The target is a FaeA/PapI family transcriptional regulator from Enterobacteriaceae.

Target sequence (residues cited without a prefix): MTSLFNMIDANRDNLSNSSGSILQGKMHTVLMVVCGAGEEGLTTREIAELSDMSVYAARNWLLKLEEEGHIYKSSRPRNTTWHVILR

Starting antibody Fv (chains prefixed H: and L:, each numbered sequentially): VH: QVQLVQSGAEVRKPGASVKVSCKASGDNFANYFISWVRQAPGQGLEWMGSIFALYDFTAYAQKFQGRVTITADESTSTAYMELSSLRSEDTAIYYCARSRAIYGGLESWGKGTLVTVSS VL: DIQMTQSPSTLSASIGDRVTITCRASEGIRNYLAWYQQKPGKAPKLLIYKASTLQSGAPSRFSGSGSGTDFTLTISSLQPDDFATYYCQQNYLFPLTFGGGTKLEIK

Structure prediction before any mutation:
Amino acid sequence: MTSLFNMIDANRDNLSNSSGSILQGKMHTVLMVVCGAGEEGLTTREIAELSDMSVYAARNWLLKLEEEGHIYKSSRPRNTTWHVILR
Amino acid sequence: QVQLVQSGAEVRKPGASVKVSCKASGDNFANYFISWVRQAPGQGLEWMGSIFALYDFTAYAQKFQGRVTITADESTSTAYMELSSLRSEDTAIYYCARSRAIYGGLESWGKGTLVTVSS
Amino acid sequence: DIQMTQSPSTLSASIGDRVTITCRASEGIRNYLAWYQQKPGKAPKLLIYKASTLQSGAPSRFSGSGSGTDFTLTISSLQPDDFATYYCQQNYLFPLTFGGGTKLEIK
């Protein structure tokens, strides 16, 4: 339905060849959306919409990605945004 | 200040393949999207695909799925686009472009590489 | 895929005119829309991103507005340097589709 699903299919070989397939389908989708956000980041609601999932599900994936050191959230008071950790 | 230097013009016969390079100057190449956009003579712009090298993330337009491969070499700060099974309608200028965020637009562009496919 | 429809396809205007170019998305794209200027023989140049944010270095006579499905690019006072083709592009969902372009002819 969404073009994000087509992105997931295009990247399947990368997942299978990574060291132990740490990222699963939905988790990989959420990470790809955050990578596209750049310096401005995206809110949890925006990520949920772009990933075609509920805000609750997106939040759970974002917390796991943060725990694994792939993303961080901004401490800005008005809106919490998610950002990829860059090299 | 970022410069994208593309490889030179190419001429190919139908059925062949072509590989165009795009060398980026500047900071950590892995932290940016590199997108490939083509433009046939007298026509509009057409997005082909993008790569984000940090996670080896690629996305392709459905029209090109199976014929296009986009890769990146971090050690040389170079992205590549390879198009196979060329047809005369693949004659176009192929641009690479860079963005910090896919949602923020394509802020730096190469000068383009003309690929001519003659039957 | 999200289709982007630009209008008009060709526009003639005089120096000093206020010019408006429109872009319509086939489904909602929020404000994830960019505008590019392309002159003959040159690569496109980013003018506006996120619908209304002027790119650094772009002339202030350019502005963008809209959200959802309907967007406009406005040139407040047309200059000779503005002869070009203008493209919109949605950056909301892959594939990142362009509009068909609007060729702006001066005079």

All structures here are computed, and every effect on binding is a prediction rather than a measurement.

## Variant 1: Three tyrosines

The replacements are H:Tyr55 to Arg, H:Tyr103 to Asp and L:Tyr32 to Ala. H:Tyr55 lies against Leu31, Cys35 and His70, hydrogen-bonding to the last. H:Tyr103 covers Gly36, Leu42 and Leu50, while L:Tyr32 grazes Glu46.

The predicted consequence is impaired binding, so the starting design remains the running best. The variant cannot be placed reliably on the target, but charged groups probably suit these largely nonpolar patches poorly.

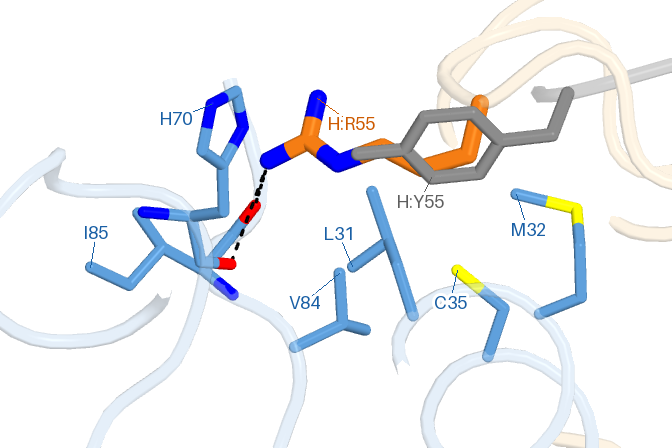
H:Tyr55 to Arg near Leu31, Cys35 and His70, with the old side chain gray, the new one orange and target residues blue. Here and below, any dashes link polar atoms that lie close in one sampled model; the discussion ignores those that don't recur across predictions.

## Variant 2: Rings in CDR-H2 and CDR-H3

H:Phe52 to Leu alters a contact with Cys35, and H:Tyr103 to Glu removes the ring over Gly36, Leu42 and Leu50.

Computed binding is far weaker, and the pair is dropped. No dependable pose emerges. An acid at H:103 is again a suspect, although its effect is not isolated.

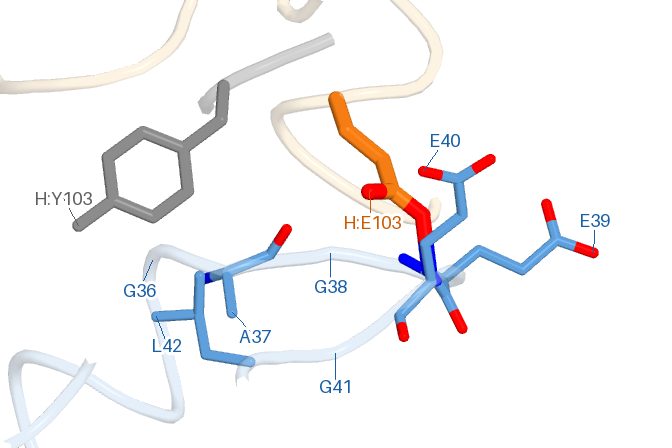
H:Tyr103 to Glu beside the target stretch from Gly36 to Leu42.

## Variant 3: Around Cys35

H:Phe33 to Leu changes a CDR-H1 ring resting on Cys35 and Gly36. H:Tyr55 to Trp enlarges the ring that hydrogen-bonds to His70.

In the model, this looks like a much worse binder than the running best, and it is discarded. Its contacts are uncertain, though losing a flat ring and the tyrosine hydroxyl may spoil the fit around Cys35.

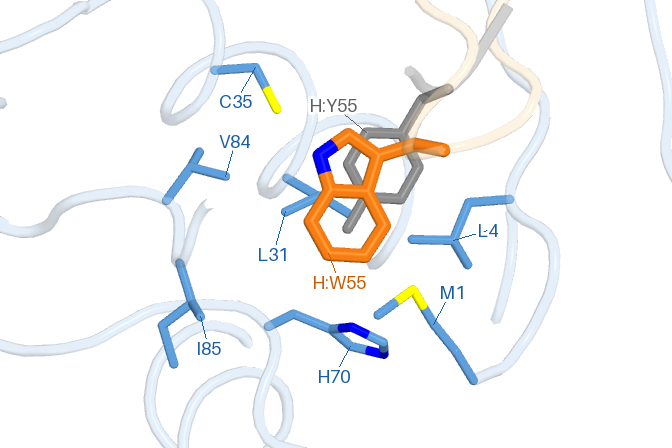
H:Tyr55 to Trp with Leu31, Cys35 and His70.

## Variant 4: CDR-H3 and CDR-L3

This variant combines H:Arg100 to Glu, H:Leu106 to Pro and L:Leu93 to Gly. H:Arg100 brushes Gly38 and Glu39, L:Leu93 brushes Leu50, and H:Leu106 has no lasting target contact.

Given these replacements, the model expects improved binding, and the variant becomes the running best. The binder shifts and H:Glu100 settles against Glu39, while neither H:Pro106 nor L:Gly93 steadily engages the target. Since neighboring acids should repel, the contacts do not readily explain the gain. Proline and glycine may act through loop shape.

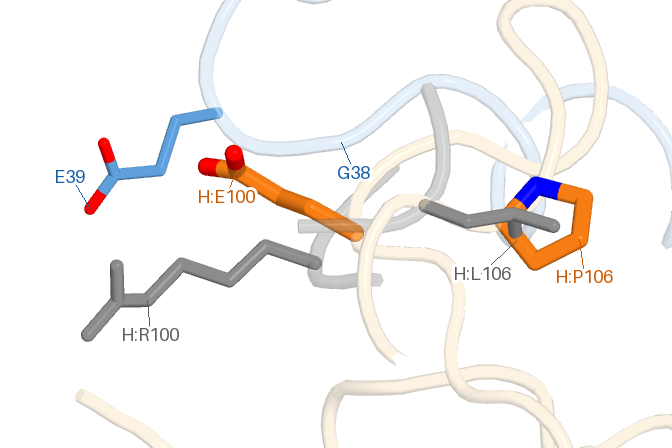
H:Arg100 to Glu and H:Leu106 to Pro, shown with Gly38 and Glu39.

## Variant 5: CDR-H1 and CDR-L3

H:Phe33 to Trp enlarges the ring on Cys35 and Gly36. L:Tyr92 to Arg replaces a residue that touches Leu50 and hydrogen-bonds to the Glu49 backbone.

Predicted affinity comes out ahead, making this the running best. H:Trp33 keeps both contacts and adds a hydrogen bond to the Cys35 backbone. L:Arg92 retains the Glu49 bond and forms a salt bridge with Asp52. As the pose adjusts, H:Asn31 and H:Tyr103 gain hydrogen bonds to the backbones of Arg87 and Gly36, respectively. The indole NH and the complementary charge may both contribute.

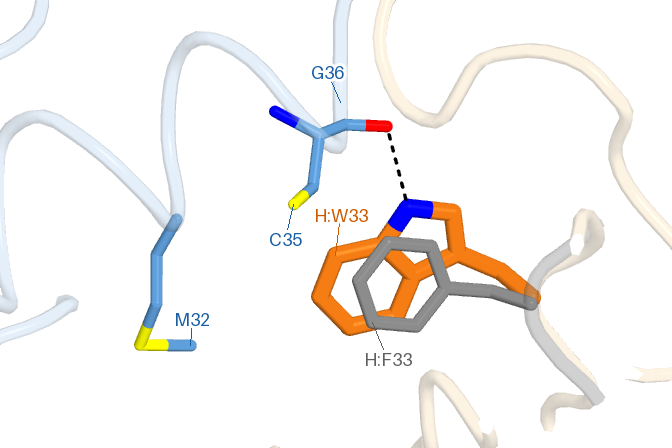
H:Phe33 to Trp beside Met32, Cys35 and Gly36.

## Variant 6: Two reversions

H:Glu100 to Arg and L:Arg92 to Tyr restore starting residues. In the running best, H:Glu100 contacts Gly38 and Glu39 and hydrogen-bonds to the latter's backbone, while L:Arg92 engages Glu49 and Asp52.

The variant is predicted to bind less strongly and is set aside. H:Arg100 only skims the target, and L:Tyr92 rests on Leu50 without either polar link. These losses plausibly outweigh any relief of repulsion at Glu39.

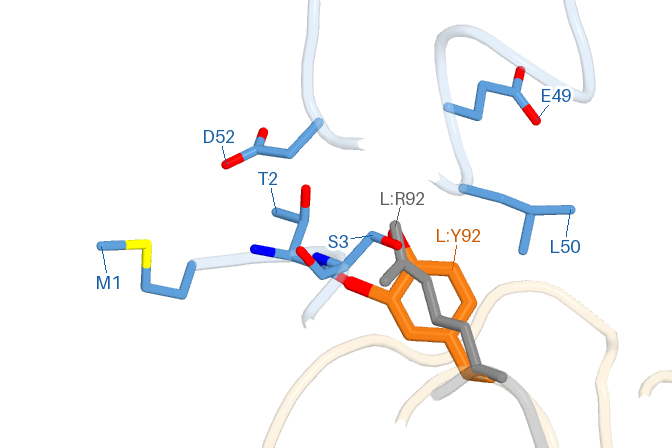
L:Arg92 to Tyr near Glu49, Leu50 and Asp52.

## Variant 7: Two rings and a charge

The replacements are H:Tyr55 to Trp, H:Tyr103 to Gly and L:Arg30 to Pro. H:Tyr55 bonds to His70, H:Tyr103 now spans Val33, Gly36, Ala37, Leu42 and Leu50, and L:Arg30 pairs with Glu49.

What follows for modeled binding is severe impairment, and the running best stands. H:Trp55 reaches Phe5 but loses the His70 hydrogen bond, H:Gly103 makes no stable contact, and L:Pro30 touches Glu49 without a salt bridge. H:Trp33 also leaves Cys35. Uncovering the broad patch beneath H:103 is probably part of the cost.

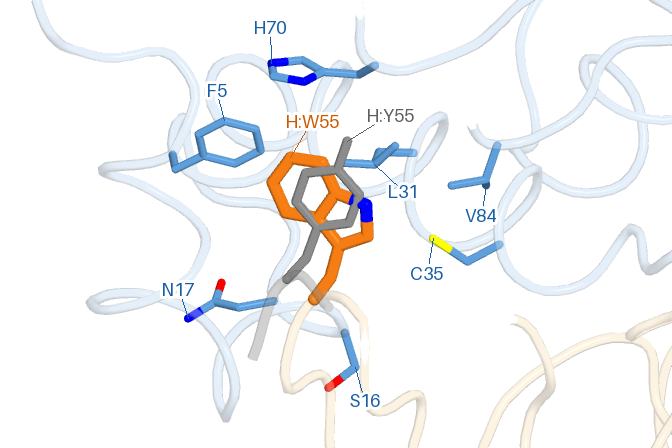
H:Tyr55 to Trp among Phe5, Leu31, Cys35 and His70.

## Variant 8: CDR-H2 and CDR-L1

H:Phe52 to Leu and L:Tyr32 to Met alter contacts with Cys35 and Leu50, respectively. H:Phe57 to Tyr modifies a ring lying across His28, Leu31, Met32 and Cys35.

Computed binding is essentially unaltered, and the replacements are not adopted. H:Leu52 and L:Met32 keep their predecessors' partners, suggesting that nonpolar bulk can suffice there. H:Tyr57 retains His28 and Met32 but trades its other contacts for Phe5 and Ala10.

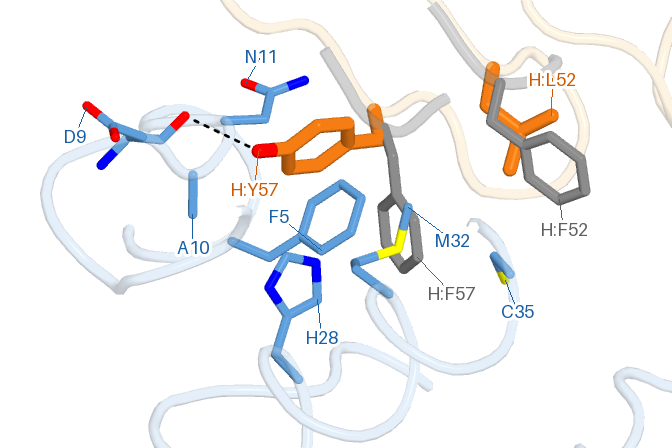
H:Phe57 to Tyr and H:Phe52 to Leu with Phe5, Ala10, His28, Met32 and Cys35.

## Variant 9: Near both ends of the target chain

This variant joins H:Leu54 to Gln, H:Ala101 to Val and L:Phe94 to Trp. H:Leu54 meets Leu86 and Arg87, H:Ala101 lightly touches Gly36 through Gly38, and L:Phe94 sits on Phe5 and Met32.

The modeled variant looks like a worse binder and is not kept. H:Gln54 forms hydrogen bonds with Ile85 and Arg87 but leaves Leu86. H:Val101 contacts Ala37, and L:Trp94 moves to Leu4. The new bonds apparently fail to repay lost packing, including that of H:Trp33 on Gly36.

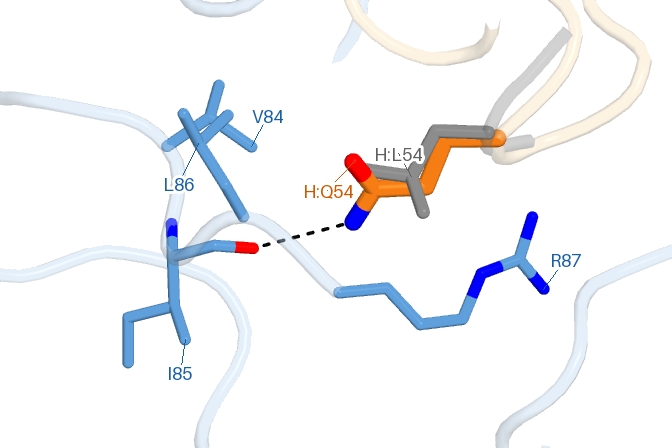
H:Leu54 to Gln beside Val84, Ile85, Leu86 and Arg87.

## Variant 10: Lightly engaged positions

The replacements are H:Asp56 to Gly, H:Ala101 to Ile and L:Pro95 to Lys. H:Ala101 grazes Gly36 through Gly38, and the other two lack persistent target contacts.

The model expects greatly diminished binding, so none is retained. H:Ile101 reaches Glu40 and L:Lys95 reaches Met7, but the pose moves and H:Trp33 loses its packing on Cys35 and Gly36. Extra bulk at H:101 or altered loop flexibility could be responsible.

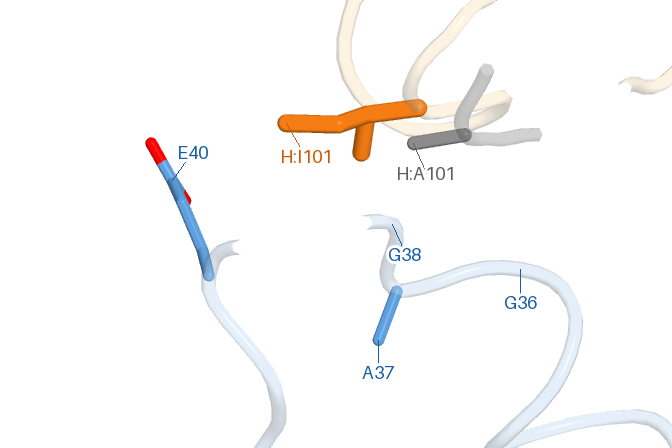
H:Ala101 to Ile near Gly36, Ala37, Gly38 and Glu40.

## Variant 11: A ring and a hydroxyl

H:Phe57 to Ala removes the ring along the target helix from His28 to Cys35. H:Tyr103 to Phe takes the hydroxyl from the residue covering Val33, Gly36, Ala37, Leu42 and Leu50.

Predicted affinity comes out behind the running best, which stays. H:Ala57 scarcely reaches Met32. H:Phe103 keeps most of its packing but loses Ala37 and the backbone hydrogen bond with Gly36. Reduced coverage of the helix is a likely cause, though either replacement may matter.

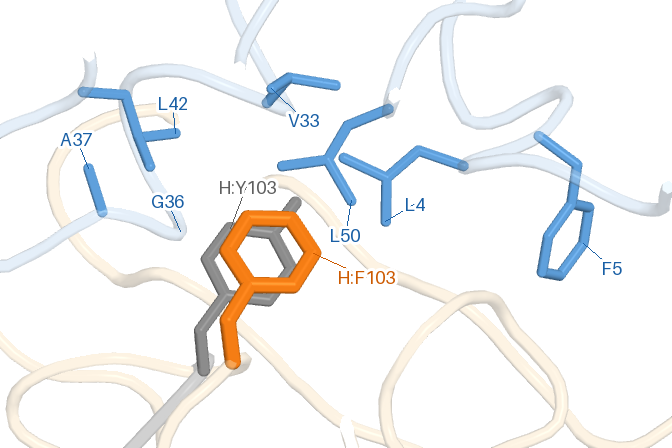
H:Tyr103 to Phe with Val33, Gly36, Ala37, Leu42 and Leu50.

## Variant 12: A backbone bond and a salt bridge

H:Ile102 to Pro alters a residue bonded backbone to backbone with Gly36. L:Arg92 to Tyr again replaces the partner of Glu49 and Asp52.

The variant is expected to bind less strongly and is dropped. H:Pro102 still touches Gly36 but loses the bond, consistent with proline's lack of an amide hydrogen. L:Tyr92 exchanges the polar links for contacts with Met1 and Leu50. Both variants carrying this reversion fall behind, which supports a role for arginine without isolating it.

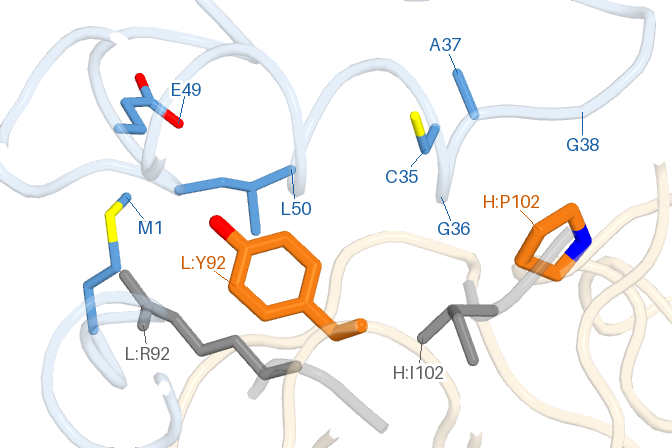
L:Arg92 to Tyr and H:Ile102 to Pro with Met1, Gly36, Glu49 and Leu50.

## Variant 13: An indole and a glycine

H:Trp33 to Phe removes the indole that hydrogen-bonds to the Cys35 backbone. L:Gly93 to Ala adds a methyl group at a glancing contact with Phe5.

The predicted effect is impaired binding, and the running best is retained. H:Phe33 preserves the packing but cannot donate that bond, and L:Ala93 has no steady partner. The hydrogen bonds of H:Asn31 and H:Tyr103 that arrive with variant 5 also disappear, suggesting that tryptophan helps set the pose.

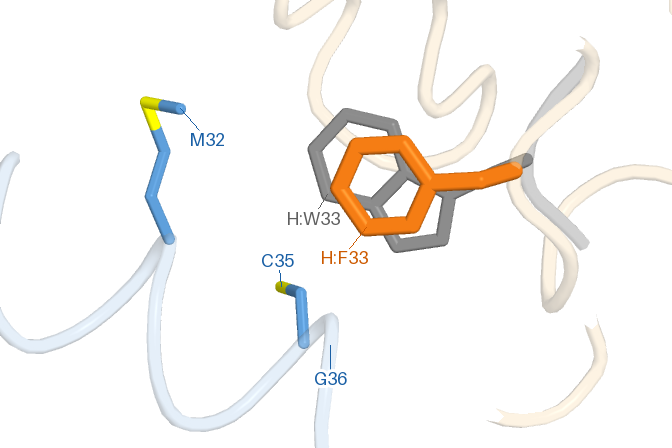
H:Trp33 to Phe beside Met32, Cys35 and Gly36.

## Variant 14: Bulk at the periphery

H:Ala59 to Phe and L:Gly28 to Met enlarge two residues with no consistent target contact.

Computed binding is about the same, and neither is carried forward. H:Phe59 finds Ile8 and Met32, while L:Met28 remains unengaged. Any gain may be offset as H:Phe57 loses its packing on His28, and H:Ile102 on Gly36.

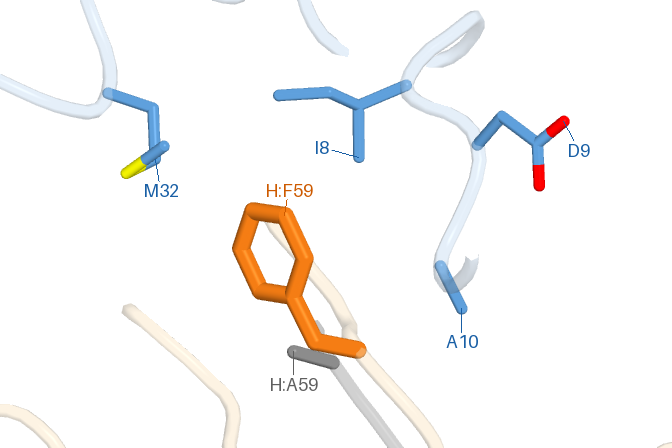
H:Ala59 to Phe near Ile8, Asp9, Ala10 and Met32.

## Variant 15: Polarity at the periphery

H:Ala30 to Ser changes a faint contact with Arg87, and H:Ala59 to Glu places a charge at an unengaged position.

In prediction, this looks like neither a better nor a worse binder, so the running best stays. H:Ser30 still only grazes Arg87, and H:Glu59 touches Met32. That contact may help balance the loss of hydrogen bonds from H:Asn31 to Arg87 and H:Tyr103 to Gly36, neither of which appears essential.

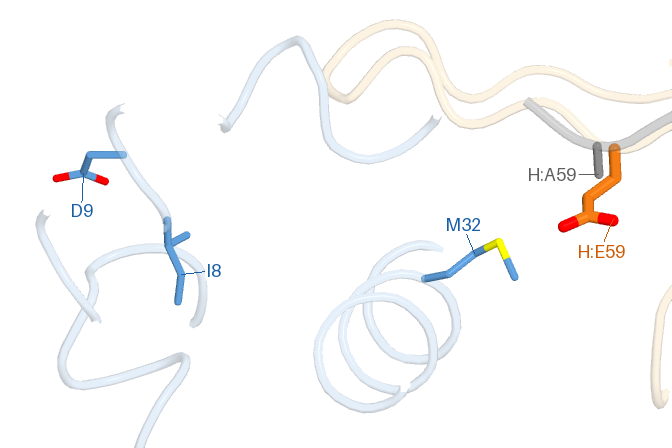
H:Ala59 to Glu near Ile8, Asp9 and Met32.

## What the target wants

The best design is variant 5, predicted to bind far better than the start. It carries H:Phe33 to Trp, H:Arg100 to Glu, H:Leu106 to Pro, L:Tyr92 to Arg and L:Leu93 to Gly.

Final sequence: VH: QVQLVQSGAEVRKPGASVKVSCKASGDNFANYWISWVRQAPGQGLEWMGSIFALYDFTAYAQKFQGRVTITADESTSTAYMELSSLRSEDTAIYYCARSEAIYGGPESWGKGTLVTVSS VL: DIQMTQSPSTLSASIGDRVTITCRASEGIRNYLAWYQQKPGKAPKLLIYKASTLQSGAPSRFSGSGSGTDFTLTISSLQPDDFATYYCQQNRGFPLTFGGGTKLEIK

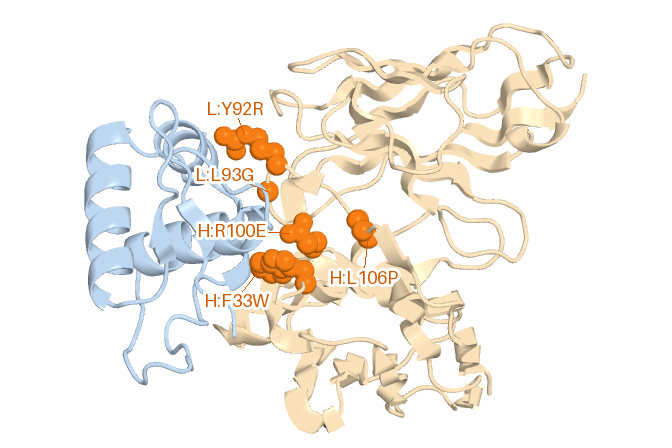
The final complex, with the target pale blue, the binder pale orange and side chains that differ from the start as orange spheres.

Because every variant combines replacements, preferences at single positions are inferences. The predictions favor aromatic coverage of the target helix from His28 to Ala37: tryptophan at H:33 to bond with the Cys35 backbone, tyrosine at H:55 to bond with His70, a ring at H:57, and tyrosine at H:103 extending to Leu42 and Leu50. They also favor a backbone NH at H:102 facing Gly36, and keeping the nonpolar contacts of H:Leu54 and L:Phe94.

Around this center, the favored design meets acids with bases: L:Arg92 with Asp52, L:Arg30 with Glu49 and the untested L:Lys50 with Glu40. H:Glu100 is the exception, favored together with H:Pro106 and L:Gly93 despite nearby Glu39.

H:52 and L:32 appear to tolerate nonaromatic hydrophobic residues, while enlarging H:59 brings no evident gain. The predictions disfavor variants with an acid or glycine at H:103, arginine or tryptophan at H:55, branched bulk at H:101 or proline at H:102, as well as new peripheral contacts that cost H:Trp33 its packing on Cys35 or Gly36.